Q: Which surface of the target does this nanobody cover?

A: The target is a cold-shock domain (CSD) protein from Bilateria. The nanobody's CDR3 pairs with a strand near the target's N-terminus, while CDR2 covers neighbouring loops. The structures are computed, and every gain or loss in binding is a model's judgement of the interface, with nothing measured.

Q: Here is the target: KYESISFRSERAAEGPTCKGVVKSFCRQKGHGFIHQEDGKKEDIFVHISDIEGEWVPKEGDHVTFKTVTIPPRNEKLQAVHVVITHLKPGVLHERWDSPVPTSPEKYAD

And the starting binder: ELQLVESGGGLVQAGGSLTVSCAASGRIPSNLVMGWSRQAPGKERELVAGINSFGRTAYADSVKGRFTISRDNAKNTLYLQMNSLKPEDTAMYYCAAPTDGYGRRLSLDKIDYWGQGTQVTVSG

A model of the two together, with the target as the first chain:
Amino acid sequence: KYESISFRSERAAEGPTCKGVVKSFCRQKGHGFIHQEDGKKEDIFVHISDIEGEWVPKEGDHVTFKTVTIPPRNEKLQAVHVVITHLKPGVLHERWDSPVPTSPEKYAD
Amino acid sequence: ELQLVESGGGLVQAGGSLTVSCAASGRIPSNLVMGWSRQAPGKERELVAGINSFGRTAYADSVKGRFTISRDNAKNTLYLQMNSLKPEDTAMYYCAAPTDGYGRRLSLDKIDYWGQGTQVTVSG
């Protein structure tokens, strides 16, 4: 038998699905940043709890996501419902159920 | 080694409130996910609420809006504030922690550390 509860954001995400490329991600810090496509210059924050799927994101992975505002001020956006659509070739990817590395990752962040 | 000790259980009337606590001691891992489970007589254990090391909280549907989980990192203490209690909330409440929390979910089959439990009884 299997039961779990998820820490993903519960706030409703609205608007079109956005595309981006992972800039950085760190399991120990619990967050990362995504280079947005479509001419947007600002990187967007993603919390570890909002990444879906079985793979830990690596720099260069292509993702889709929705956005929500960050409480309490609601002045900045963060990515939610983040899904890796394309794993960068030539990069050794980890599954979430693998142990967190004790040494620095090859491509830090 | 991580040790968990629950306290604060008791008898309350339906509609009442109660807060249970879980003191953590020993070697406390960074990035620790912690939570509460409960087991009523004759029923299977179920997850109630969780909190990750980044402050995200999650709740079972049956307690959303009524229960609030929190953690005081300075005291290494986990809390579950229970409001609007119902007779069906009667159960032994267990503090729980997995060995390898990753901040995305708390899974019943991944919990390696349990406290002794504290009884909450809600009379109708």

Numbering runs sequentially along each chain, with no antibody scheme. Is binding worse or better with Y102M, L108D and D109Y?

A: Worse, by prediction. Originally, binder Y102 lies against target R27 and V100 and hydrogen-bonds to the backbone of S98. Binder L108 pairs backbones with target E3, and binder D109 rests on target Y2. The variant has no reliable pose. Methionine lacks tyrosine's hydroxyl, and aspartate may repel E3, but neither effect is isolated.

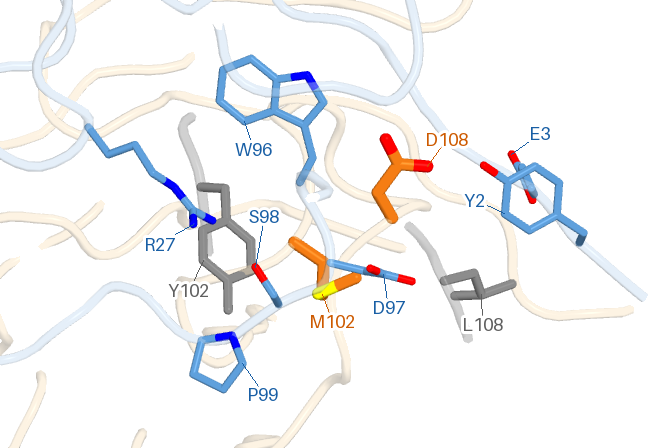
Y102M and L108D overlaid on the earlier pose near target E3, R27 and S98, with old side chains gray, new ones orange and target residues blue. Only one of the repeated predictions is pictured each time, with dashes for its possible hydrogen bonds; a bond that most other predictions lack is treated as absent in the text.

Q: Would R56W, R104W and L106T tighten or loosen the grip?

A: Loosen it, the model predicts. Binder R56 forms a salt bridge with target D50, binder R104 hydrogen-bonds to the backbone of target I51 and G53, and binder L106 covers target I5 and F7. The new contacts are uncertain, but tryptophan probably cannot reproduce arginine's polar bonds, and threonine offers less hydrophobic surface.

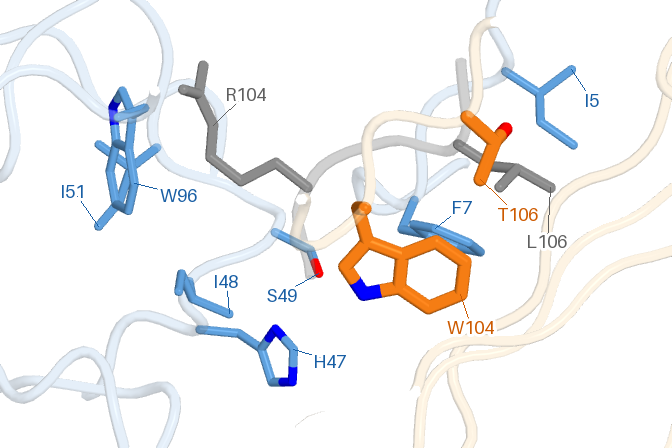
R104W and L106T overlaid on the earlier pose near target I5, F7, I51 and W96.

Q: Does R105Y reduce the binder's hold?

A: No, the predicted hold is about the same, so the starting design stays. Both side chains only graze target I5, S6 and F7, though binder R104 loses its hydrogen bond to target I51.

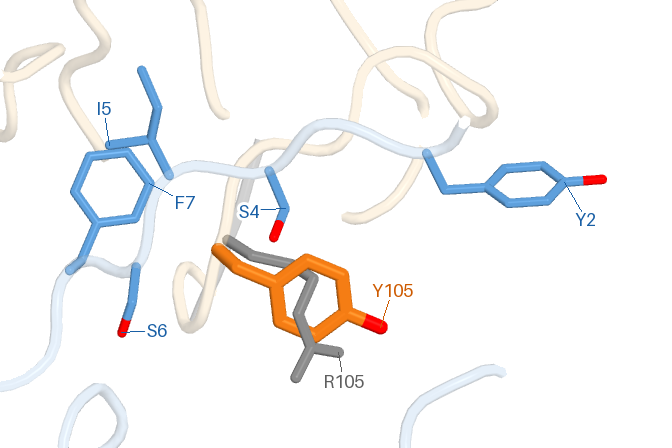
R105Y beside target S4, I5, S6 and F7.

Q: Which direction does binding move with L108I?

A: It stays flat in the prediction, and the change is dropped. Isoleucine keeps leucine's packing and backbone bond with target E3. Binder Y102 gains contact with target W96 and D97, without evident benefit.

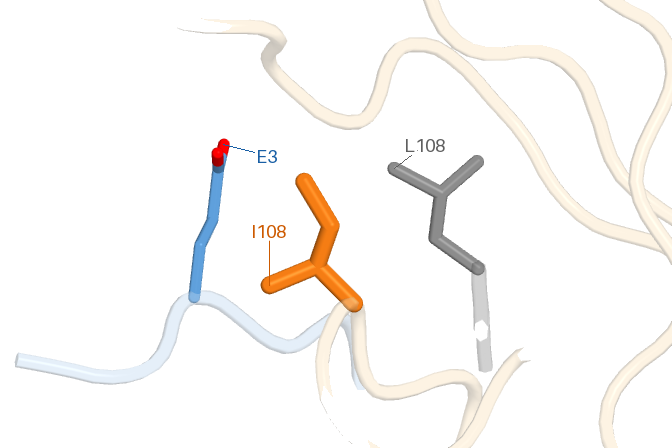
L108I beside target E3.

Q: After R56F and R104I, how well does it bind?

A: Less well than before, the model suggests, and its placement is unclear. Neither replacement can form arginine's salt bridge or side-chain hydrogen bonds, so hydrophobic bulk again seems a poor match for target D50 and the nearby backbone.

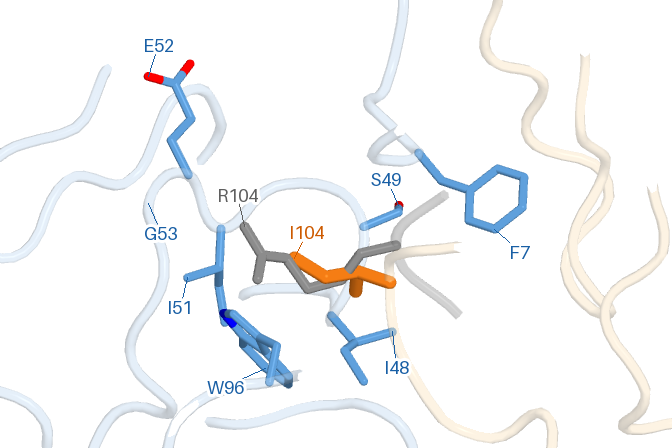
R104I near target I48, I51, G53 and W96.

Q: Is binding worse or better with P98D, R105Y and L106F?

A: Better, as modelled, making this the best design so far. Binder F106 keeps leucine's backbone bond to target I5 and its packing against I5 and F7, where a ring may fit more fully. Binder Y105 now settles against target S4 and S6, which arginine only brushes. Binder position 98 makes no steady contact either way. Since R105Y alone is neutral, the gain presumably needs at least one of its companions.

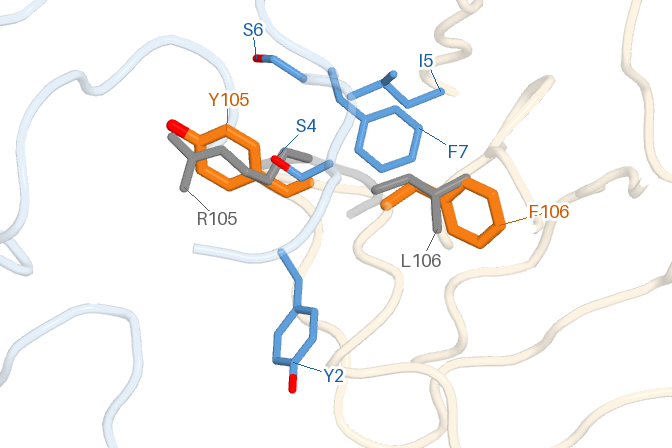
L106F and R105Y along target S4, I5, S6 and F7.

Q: Would adding A58S, Y105F and K110Y tighten or loosen the grip?

A: Loosen it greatly, by prediction, leaving no dependable pose. Binder A58 sits on target I5 and F7, a hydrophobic patch that may disfavor serine. Y105F removes a hydroxyl near target S4 and S6, while binder K110 only skims target D97 beforehand. No single change can be blamed.

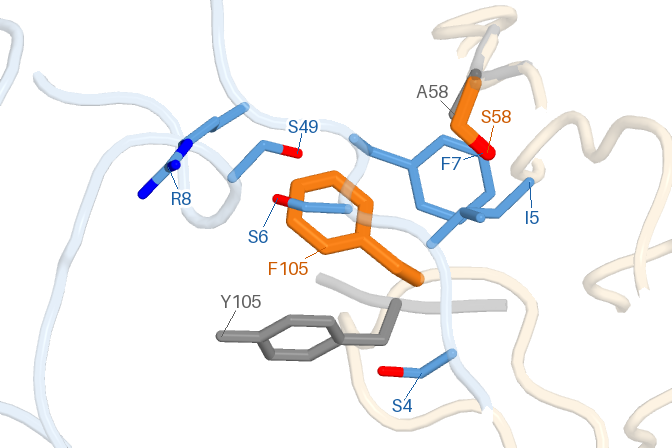
Y105F and A58S overlaid on the earlier pose near target S4, I5, S6 and F7.

Q: Do R56Y, T99Y and D109G reduce the hold?

A: Yes, the computed hold is reduced. Beforehand, binder R56 pairs with target D50, binder T99 has a backbone hydrogen bond to target K106, and binder D109 touches target Y2. The new arrangement is unresolved, but losing the salt bridge is again a plausible cost.

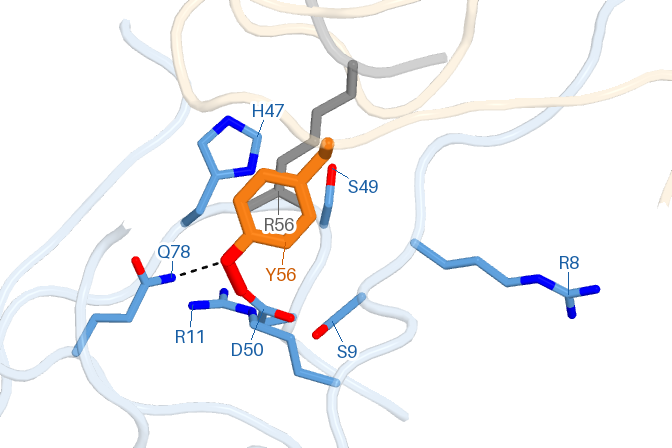
R56Y near target H47, S49 and D50.

Q: Which way does binding move with Y102K and F106M?

A: Downward, in the prediction, with no trustworthy pose. Binder Y102 lightly touches target R27 and I48, so lysine might meet a repelling positive charge. Methionine also gives up the ring lying on target I5 and F7.

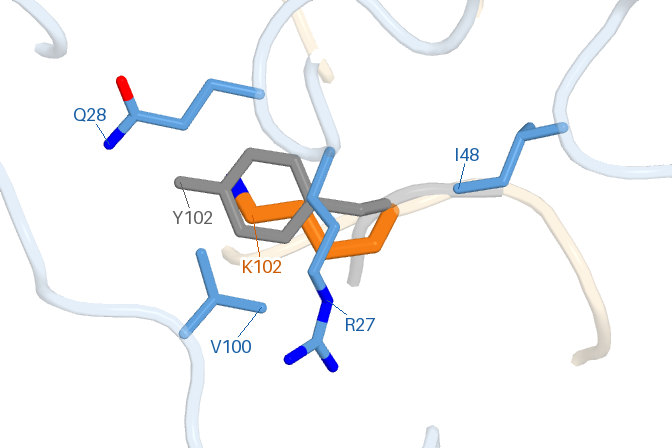
Y102K near target R27, Q28, I48 and V100.

Q: After R104S and F106S, how well does it bind?

A: Far less well, the model predicts. Binder R104 rests against target I48 and W96, and binder F106 against target I5 and F7. The variant cannot be placed with confidence. Serine could in principle keep both backbone bonds to the strand, so the loss suggests that one or both side chains matter.

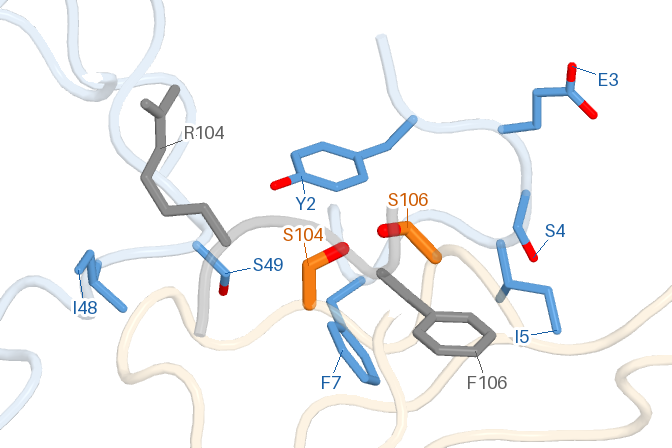
R104S and F106S near target I5, F7 and I48.

Q: Is binding worse or better with G50L, Y59K and D109G?

A: Much worse, as computed. Binder G50 and Y59 sit at the edge of target I5, with G50 also near F7, and binder D109 contacts target Y2. Leucine may crowd the patch and glycine may loosen CDR3, but without a credible pose these are guesses.

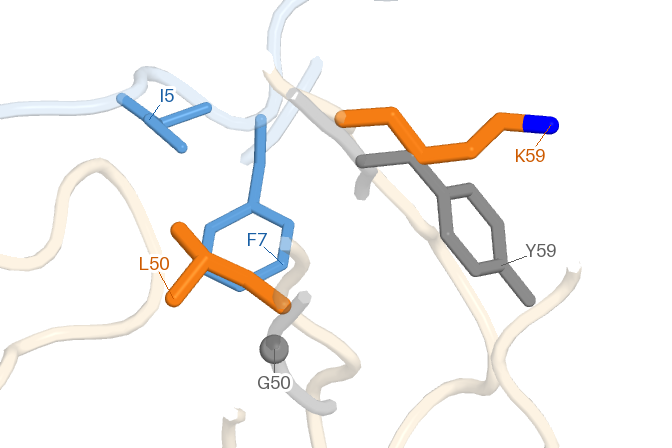
G50L and Y59K beside target I5 and F7.

Q: Would Y102D tighten or loosen the grip?

A: Tighten it, by prediction, so it joins the best design so far. Tyrosine's glancing contacts with target R27 and I48 give way to aspartate packing against target W96, although binder R104 loses its packing with I48. A small, negative side chain may suit the neighbourhood of target R27, but no salt bridge appears.

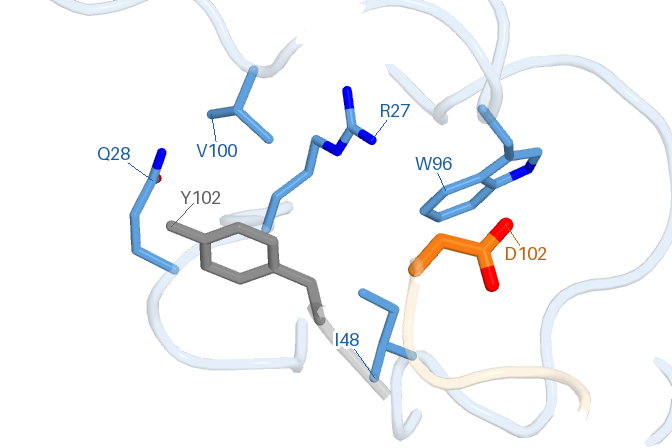
Y102D among target R27, I48 and W96.

Q: Does L108Y reduce the hold?

A: No, the modelled hold is essentially unaffected, and leucine stays. Tyrosine adds contact with target K1 and keeps the backbone bond to E3. Together with L108I, this suggests that the backbone matters more here than the choice among bulky, uncharged side chains.

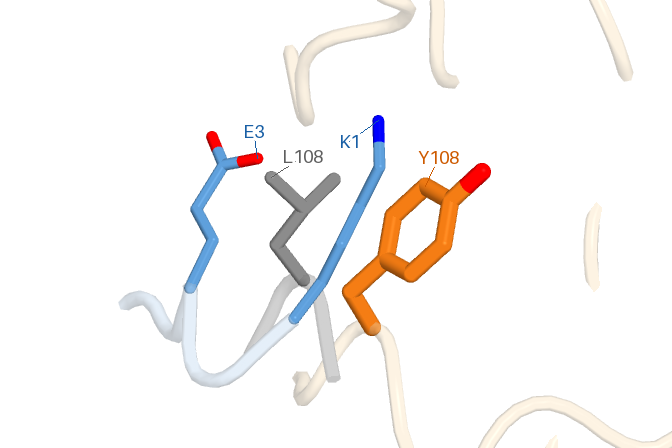
L108Y beside target K1 and E3.

Q: Which direction does binding move with D100R and S107Y?

A: Upward, in the prediction, and both are carried forward. Binder Y107 lies against target S4, which serine hardly reaches, while binder position 100 has no steady contact before or after. Elsewhere, CDR1 engages the target's C-terminal tail: binder G26 pairs backbones with target A108, and binder R27 forms a salt bridge with target E105. The contacts do not reveal which change brings this about.

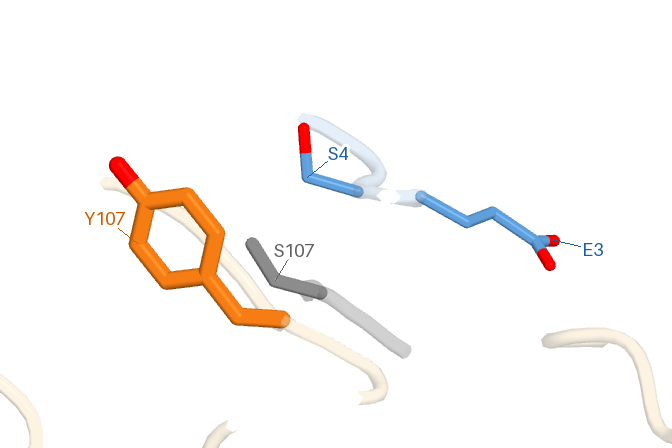
S107Y beside target E3 and S4.

Q: After D102Y and D109N, how well does it bind?

A: Far less well, according to the model, with no clear pose. Binder D102 leans on target W96, whereas binder D109 by now scarcely meets target Y2. Undoing Y102D probably contributes, but these contacts do not explain so large a drop.

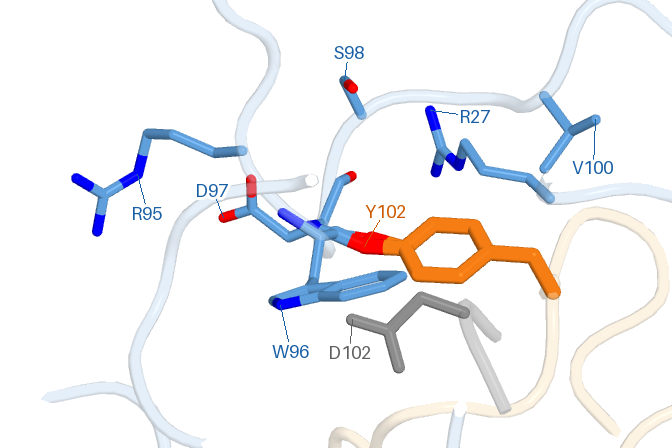
D102Y near target R27, W96 and V100.

Q: Is binding worse or better with V33I?

A: Neither; predicted binding is about unchanged, so valine stays. Both versions of this CDR1 residue rest on target F7, and the extra carbon brings no new partner.

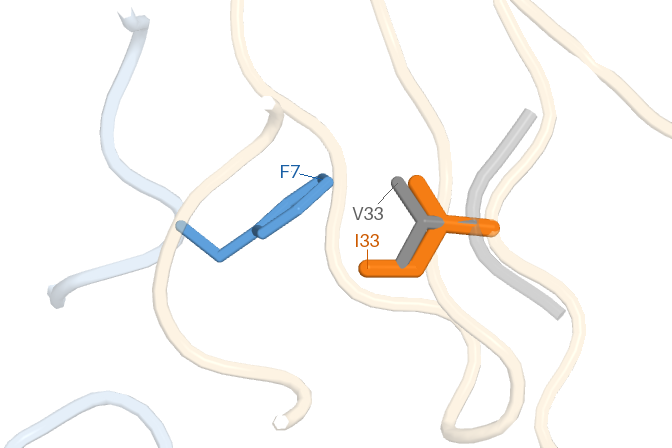
V33I beside target F7.

Q: Which design is best overall?

A: The one carrying P98D, D100R, Y102D, R105Y, L106F and S107Y. It is predicted to bind far better than the start, with moderate confidence in the modelled interface.

Its sequence is: ELQLVESGGGLVQAGGSLTVSCAASGRIPSNLVMGWSRQAPGKERELVAGINSFGRTAYADSVKGRFTISRDNAKNTLYLQMNSLKPEDTAMYYCAADTRGDGRYFYLDKIDYWGQGTQVTVSG

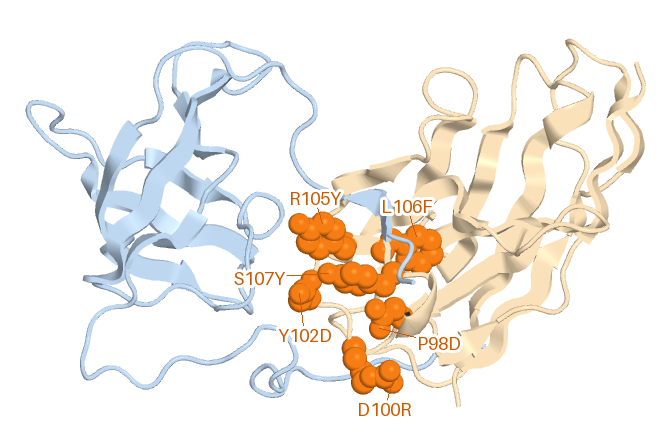
The whole final complex, with the target pale blue, the binder pale orange and side chains that differ from the start as orange spheres.

Q: What does this target want from a binder?

A: The predictions favor a CDR3 that pairs its backbone at positions 104, 106 and 108 with target F7, I5 and E3. They favor aromatic residues at binder positions 105 to 107, although those gains come in combinations. Binder V33, A58 and F106 give hydrophobic cover to the patch formed by target I5 and F7, and in the best design CDR1 also holds the target's tail.

Among charged residues, they favor binder R56 facing target D50, binder R104 reaching the backbone of target I51 and G53, and binder D102 beside target W96, the only gain traced to a single change. Binder positions 33 and 108 tolerate some hydrophobic swaps without benefit. Designs that replace binder R56, R104 or D109, trade the ring at 106 for something smaller, enlarge G50 or make A58 polar all fare worse in the predictions. These are changes to avoid, bearing in mind that each appears only alongside others.